The binder covered a mostly helical surface of an AraC family transcriptional regulator, where a long helix, a shorter helix and the neighbouring loops and strands presented a mix of aromatic, aliphatic and charged side chains.

Target sequence: MIKELEQFSIFGVSALTNAKFESDVKTSQIIPLWKNFHQILSTPSEIYSVYYDYKNTLDLENLEYKVCVGVKEKEKGEKVLIKEGKYMLFEDFGKPEIITPKLWQEIYKFFKNSNLQRKFETDFDFYTANKVQIYIGIKE

The starting binder was a nanobody: QLQLVESGGGLVQAGGSMRLSCAASGSISDYVMGWHRQAPGKQRELVAAIGSRATYYDDSVKGRFTISRDNTKNTVYLQMNSLKVEDTAVYYCARLRSGPEPAEYWGQGTQVTVSS

Computed backbone of the complex, before any changes:
């Protein structure tokens, strides 16, 4: 389902990483980022994970990006903008540990076989009580 | 490079049981592991997944299939009971992706054929 979003901000903790680092738990920057987030912020009801500042988008093994885990309410941490534009929404119910990687697999398959192109500006996961939503920025 | 090797497939009569194994060449303990299947003429679909604290089952297999893992052996299992002809497919083990565009690891697949 295609959504049009206005620009908005999240506030959280950030890390720089790449596809190679995230292929191994020993080098992952995302795993310790989530641990840091849970130690610093209270248990918010709505959590964002925003992927931005992409580099090497034509070479998936060297794909580099920043990730910010945060909340919409102004808190301590880095301010990150989710850019306005068109997004493809992928969503499902269940526990994020399983549903998030399940949805990212579906996203990869969808764009591999689609004429729609990813914009690679901002993409984000949105977590609520028992639902995971992933918004993928798309070109017009 | 993580390698995944499936085994345990074969021919079984409807109503029967079968256990698939997926041996990994490296650690799987901190990853979400999944079993997928691809039936003739269909797209590959996630059947079951296991993380550190959660499991997932497609509605078509709930109550019949059980995913499990032995992290000390780097092995994931799929116990399939009450098999139906509709369960006939090539079954693939995978380490599921997390984040945007991490590398995906797949095994070569093992054929499961359920005869009436």
């Amino acid at each position: 389902m295609i959504k049009e979003l206005e620009q908005f901000s999240i506030f959280g903790v950030s890390a720089l990483t790449n596809a190679k680092f995230e292929s191994d738990v020993k080098t992952s920057q995302i795993i310790p980022l989530w641990k840091n987030f849970h130690q610093i912020l209270s248990t918010p009801s709505e959590i964002y994970s925003v992927y931005y500042d992409y580099k090497n988008t034509l070479d998936l093994e060297n794909l580099e990006y920043k990730v910010c885990v945060g909340v919409k309410e102004k808190e301590k941490g880095e301010k990150v903008l989710i850019k306005e534009g068109k997004y493809m929404l992928f969503e499902d119910f269940g526990k994020p540990e399983i549903i998030t990687p399940k949805l990212w697999q579906e996203i990869y398959k969808f764009f591999k076989n689609s004429n729609l192109q990813r914009k690679f500006e901002t993409d984000f996961d949105f977590y609520t009580a028992n639902k995971v939503q992933i918004y993928i920025g798309i070109k017009e | 490079q993580l390698q995944l090797v499936e085994s345990g497939g074969g021919l079984v009569q409807a109503g029967g049981s079968m256990r698939l194994s997926c041996a990994a060449s490296g650690s799987i303990s901190d990853y979400v592991m999944g079993w997928h299947r691809q039936a003739p003429g269909k797209q590959r679909e996630l059947v079951a997944a296991i993380g550190s604290r959660a499991t997932y089952y497609d509605d078509s297999v709930k109550g019949r299939f059980t995913i499990s893992r032995d992290n000390t052996k780097n092995t994931v299992y799929l116990q399939m009971n009450s098999l139906k002809v509709e369960d006939t497919a090539v079954y693939y083990c995978a380490r599921l992706r997390s984040g945007p565009e991490p590398a995906e690891y797949w095994g070569q697949g093992t054929q499961v054929t359920v005869s009436s």

Residues are numbered sequentially along each chain, not by an antibody scheme. All structures, and every judgement of whether a mutation helped, hurt or made no difference, were computed rather than measured. Each step began from the running best, and only improvements were carried forward.

## Step 1: Tyr56Asp

Tyr56, in the binder's CDR2, lay against target Ile98 and Lys102. Where Tyr56Asp was made, predicted affinity was preserved. Aspartate still reached target Ile98 but not Lys102, and a few hydrogen bonds changed elsewhere. The ring seemed dispensable, but without a gain, tyrosine stayed.

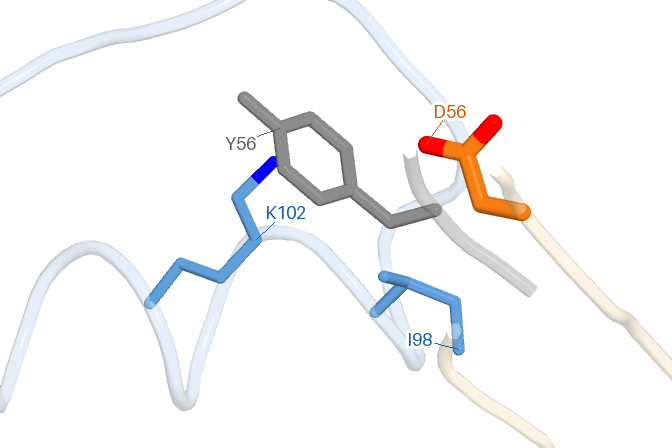
Tyr56Asp beside target Ile98 and Lys102, with the old side chain gray, the new one orange and target residues blue. Here and below, any dashes link polar atoms that lie close in one sampled model; the text counts only contacts that most of the models share.

## Step 2: Glu101Tyr

Glu101 in CDR3 touched target Leu63. The computed verdict on Glu101Tyr was an equivalent binder. The ring met target Ala19, Leu60 and Glu61 instead, apparently an even trade.

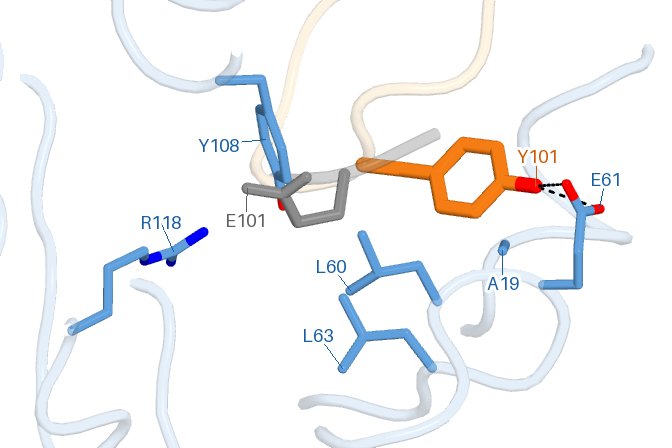
Glu101Tyr with target Ala19, Leu60, Glu61 and Leu63.

## Step 3: Ala54Phe and Pro102Leu

Ala54 in CDR2 sat against target Lys95 and Ile98, while Pro102 in CDR3 grazed target Ala19. When both mutations were introduced, predicted binding was greatly weakened, and no reliable pose emerged. Phenylalanine may have been too bulky, or losing proline may have loosened CDR3.

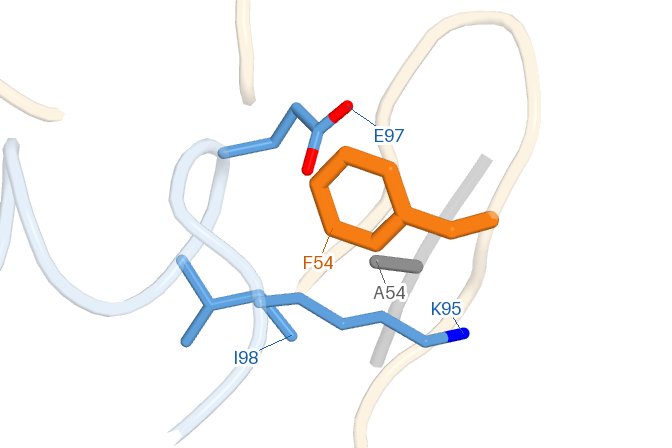
Ala54Phe with target Lys95, Glu97 and Ile98.

## Step 4: Ile50Trp and Tyr56Asp

Ile50 in CDR2 only brushed target Ile98, which binder Tyr56 also contacted. With both replaced, predicted affinity fell steeply, and the binder could not be placed confidently. Since Tyr56Asp alone had been tolerated, suspicion fell on the large tryptophan, by itself or in combination.

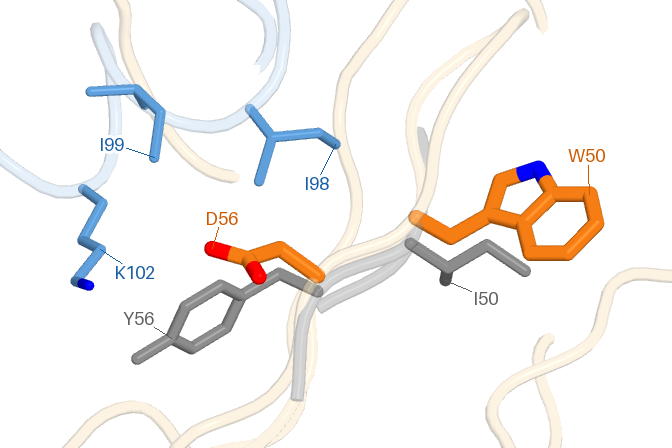
Ile50Trp and Tyr56Asp with target Ile98, Ile99 and Lys102.

## Step 5: Asp30Ile and Pro100Phe

Asp30 in CDR1 touched target Val25, and Pro100 in CDR3 nestled among target Tyr51, Tyr54, Tyr65 and Trp104. The prediction for this pair was a severely impaired binder, with no dependable pose. Proline stacks well against aromatic rings, so its loss was a plausible cause, though neither mutation was isolated.

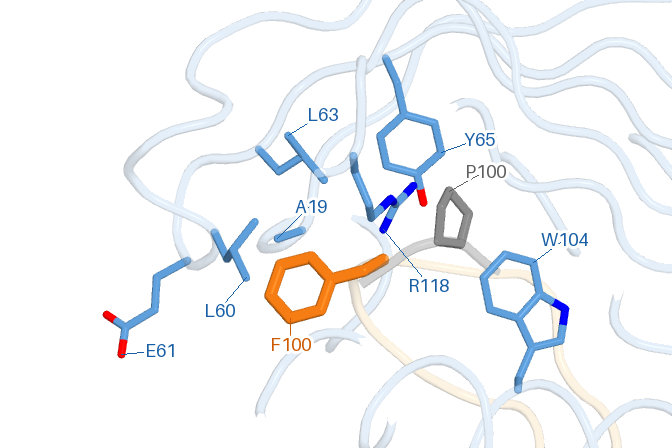
Pro100Phe with target residues including Leu63, Tyr65 and Trp104.

## Step 6: Ile50Leu

Binder Ile50 had only marginal contact with target Ile98. When Ile50Leu was introduced, modelled binding was essentially unchanged. Leucine skimmed the same residue, suggesting that a similarly sized aliphatic side chain served equally well.

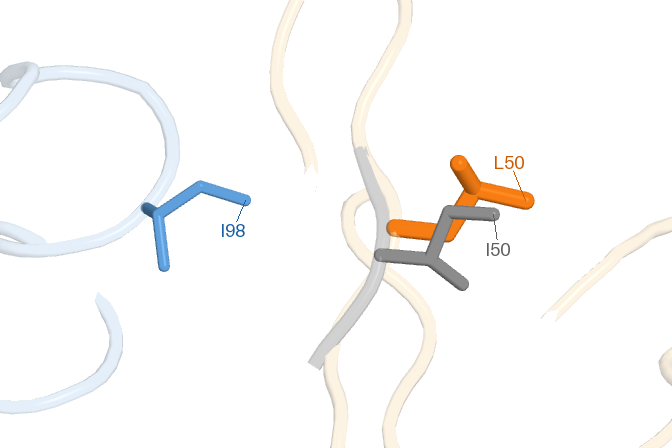
Ile50Leu next to target Ile98.

## Step 7: Val32Trp and Ser52Lys

Val32 in CDR1 rested on target Glu97, Ile98 and Pro101, and Ser52 in CDR2 hydrogen-bonded to that glutamate through both backbone and side chain. Where both were mutated, predicted affinity plunged, leaving no credible pose. Lysine might seem a natural partner for glutamate, but either large replacement could have crowded this close-fitting patch.

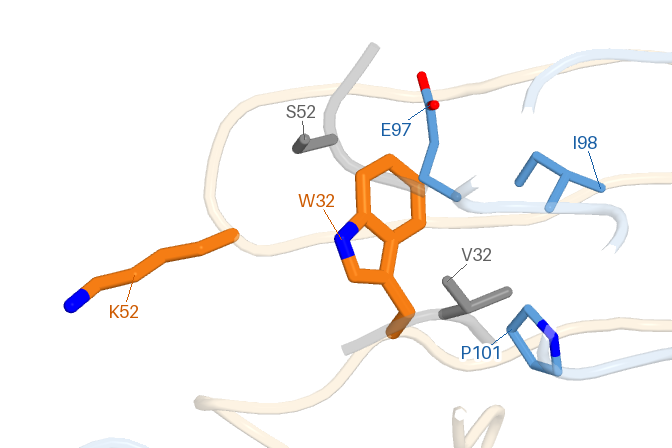
Val32Trp and Ser52Lys with target Glu97, Ile98 and Pro101.

## Step 8: Arg97Gly

Arg97 in CDR3 leaned on target Tyr108. The computed verdict on Arg97Gly was an improved binder, which became the running best. Glycine hardly reached target Pro101, but the backbone of binder Gly99 gained a hydrogen bond to target Tyr108, while binder Glu104 lost its bond to target Gln105. Removing the long side chain probably let the loop settle against the helix.

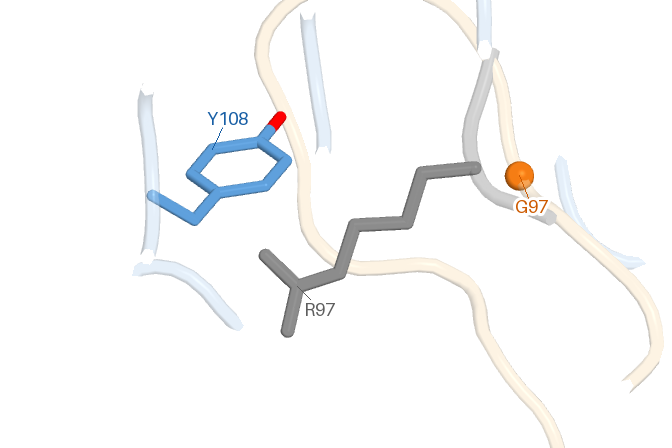
Arg97Gly next to target Tyr108.

## Step 9: Glu101Ser

Binder Glu101 now touched target Ala19, Leu63 and Tyr65, hydrogen-bonding to that tyrosine and, through its backbone, to target Tyr108. When Glu101Ser was introduced, predicted binding improved, and the mutation was kept. Serine retained the Leu63 contact and the backbone bond, and binder Ser98 gained contact with target Trp104. As tyrosine had earlier brought no benefit here, small size may have mattered more than removing the charge.

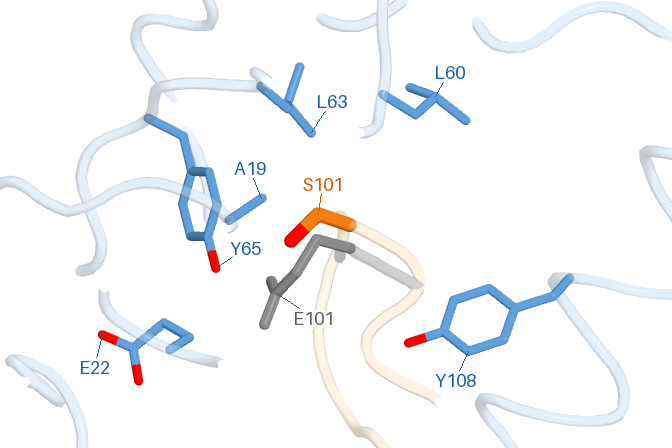
Glu101Ser with target Ala19, Leu63, Tyr65 and Tyr108.

## Step 10: Ala103Trp

Ala103 in CDR3 lay just within reach of target Tyr108. Where Ala103Trp was made, predicted affinity dropped sharply. The pose shifted, with tryptophan only grazing target Ala19, Glu22 and Ser23. CDR1 lost its packing against target Val25, and binder Ala54 lost a backbone bond to target Glu97. In this loop sequence, accommodating the ring apparently displaced other parts of the binder.

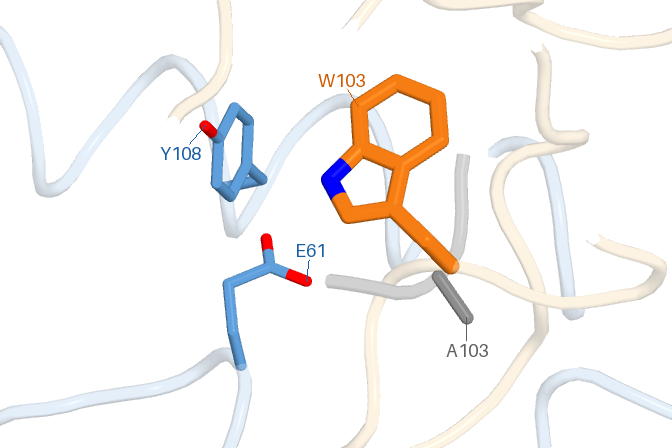
Ala103Trp with target Glu61 and Tyr108.

## Step 11: Ala103Trp and Glu104Asp

In the running best, binder Ala103 still brushed target Tyr108, and its neighbour Glu104 lay against that same ring. The double mutant was predicted to be an improved binder, and both mutations were carried forward. Tryptophan now settled onto target Ala19, Glu22 and Ser23, and aspartate onto target Gln105, although binder Ser101 lost its bond to target Tyr108.

Only Glu104Asp separated this variant from the previous one, so the shorter acid probably allowed the ring to seat. Whether it would have helped alone was not tested.

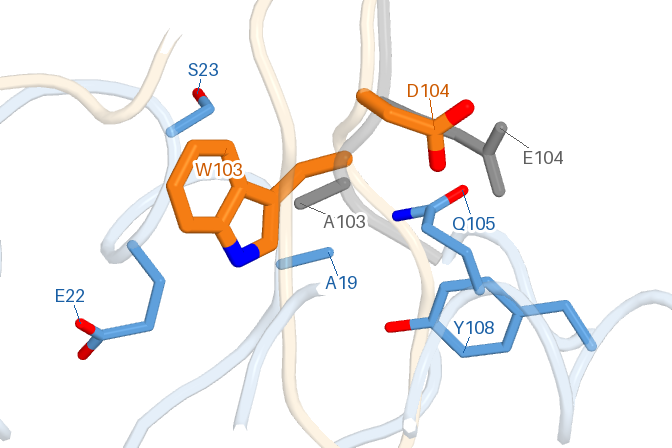
Ala103Trp and Glu104Asp with target Ala19, Glu22, Ser23, Gln105 and Tyr108.

## Step 12: Gly97Arg and Trp103Tyr

Binder Gly97 by now made a backbone hydrogen bond to target Gln105, while binder Trp103 covered target Ala19, Glu22 and Ser23. When both were replaced, modelled binding was much weaker. Arginine scarcely touched target Pro101 and Trp104, and tyrosine met target Ala19 and Glu61, bonding to the latter's backbone. Binder Ser98 and Ser101 lost packing, suggesting a loop rearrangement that either mutation could have caused.

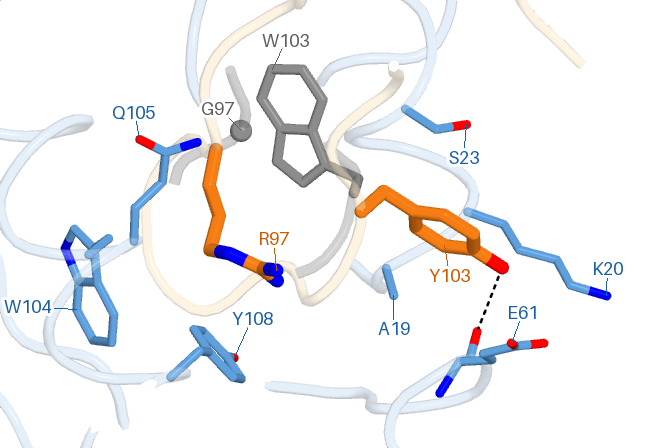
Gly97Arg and Trp103Tyr with target Ala19, Ser23, Glu61, Trp104 and Gln105.

## Step 13: Tyr31Arg and Arg53Lys

Tyr31 in CDR1 lay on target Val25 and hydrogen-bonded to its backbone, while the backbone of Arg53 in CDR2 bonded to target Glu97. With both mutations made, predicted affinity collapsed and the pose became uncertain. Losing the ring was the more drastic chemical change, but the lysine could not be ruled out.

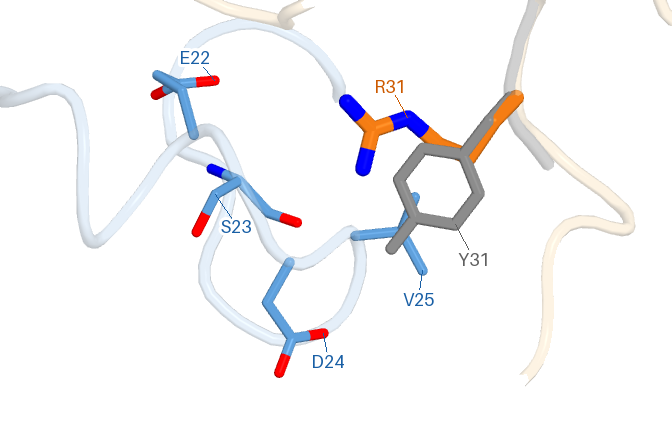
Tyr31Arg laid onto the earlier design's pose, with target Glu22, Ser23, Asp24 and Val25.

## Step 14: Arg95Thr

Arg95 in CDR3 hydrogen-bonded to the backbone of target Ser23. The computed verdict on Arg95Thr was an impaired binder. Threonine merely brushed target Gln105 and was presumably too short to replace that bond. Binder Tyr31, Val32 and Leu96 also lost contacts.

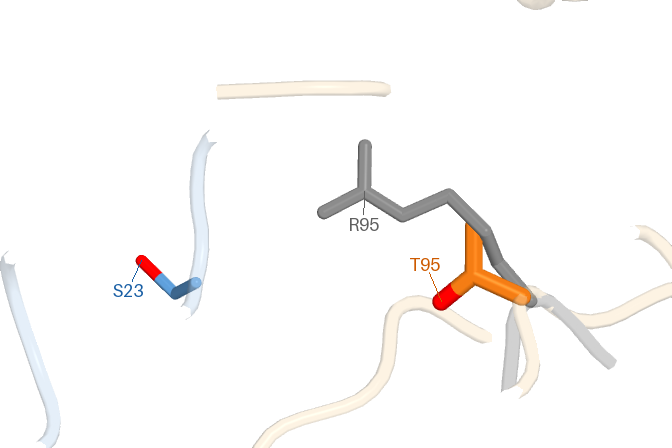
Arg95Thr next to target Ser23.

## Step 15: Pro102Tyr

Binder Pro102 rested against target Tyr108. When Pro102Tyr was introduced, predicted binding was drastically weakened, with no trustworthy pose to explain why. Proline may have held CDR3 in shape, which would also fit the result for the pair containing Pro102Leu.

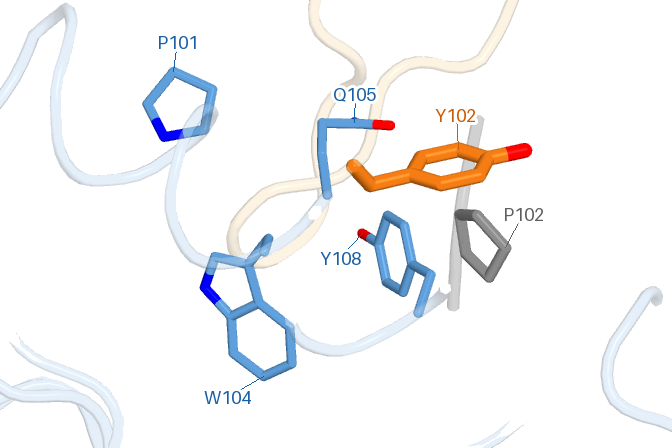
Pro102Tyr laid onto the earlier design's pose, with target Pro101, Trp104, Gln105 and Tyr108.

## What the predictions favored

The overall best carried Arg97Gly, Glu101Ser, Ala103Trp and Glu104Asp, all in CDR3. It was predicted to bind far better than the starting design, with a confidently modelled interface.

Final sequence: QLQLVESGGGLVQAGGSMRLSCAASGSISDYVMGWHRQAPGKQRELVAAIGSRATYYDDSVKGRFTISRDNTKNTVYLQMNSLKVEDTAVYYCARLGSGPSPWDYWGQGTQVTVSS

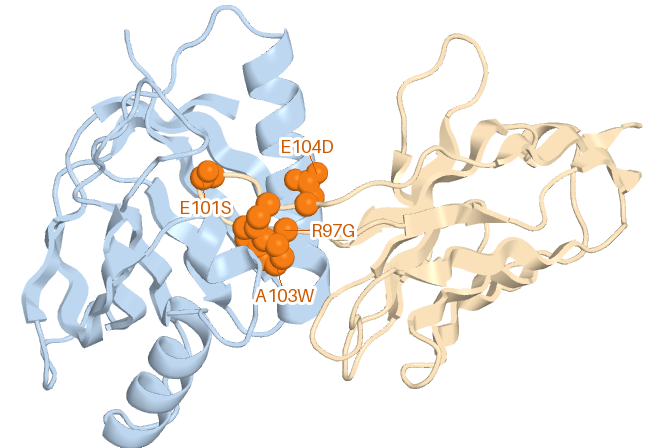
The final complex, with the target pale blue, the binder pale orange and the side chains that differ from the start as orange spheres.

The predictions favored keeping compact binder residues, Val32, Ser52 and Ala54, against target Glu97 and Ile98, with an aliphatic residue at binder position 50. The ring of binder Tyr56 appeared optional. Binder Tyr31 and Arg95 supplied hydrogen bonds to the target's backbone at Val25 and Ser23.

In CDR3, they favored glycine at 97, a small serine at 101, and prolines at 100 and 102 against the target's aromatic rings. Binder Trp103 suited the short helix, but only when paired with Asp104. They argued against shortening binder Arg95 or replacing Pro102 with tyrosine and, less certainly because those mutations came in pairs, against replacing Tyr31 or Pro100 or adding bulk at binder positions 32, 50, 52 and 54.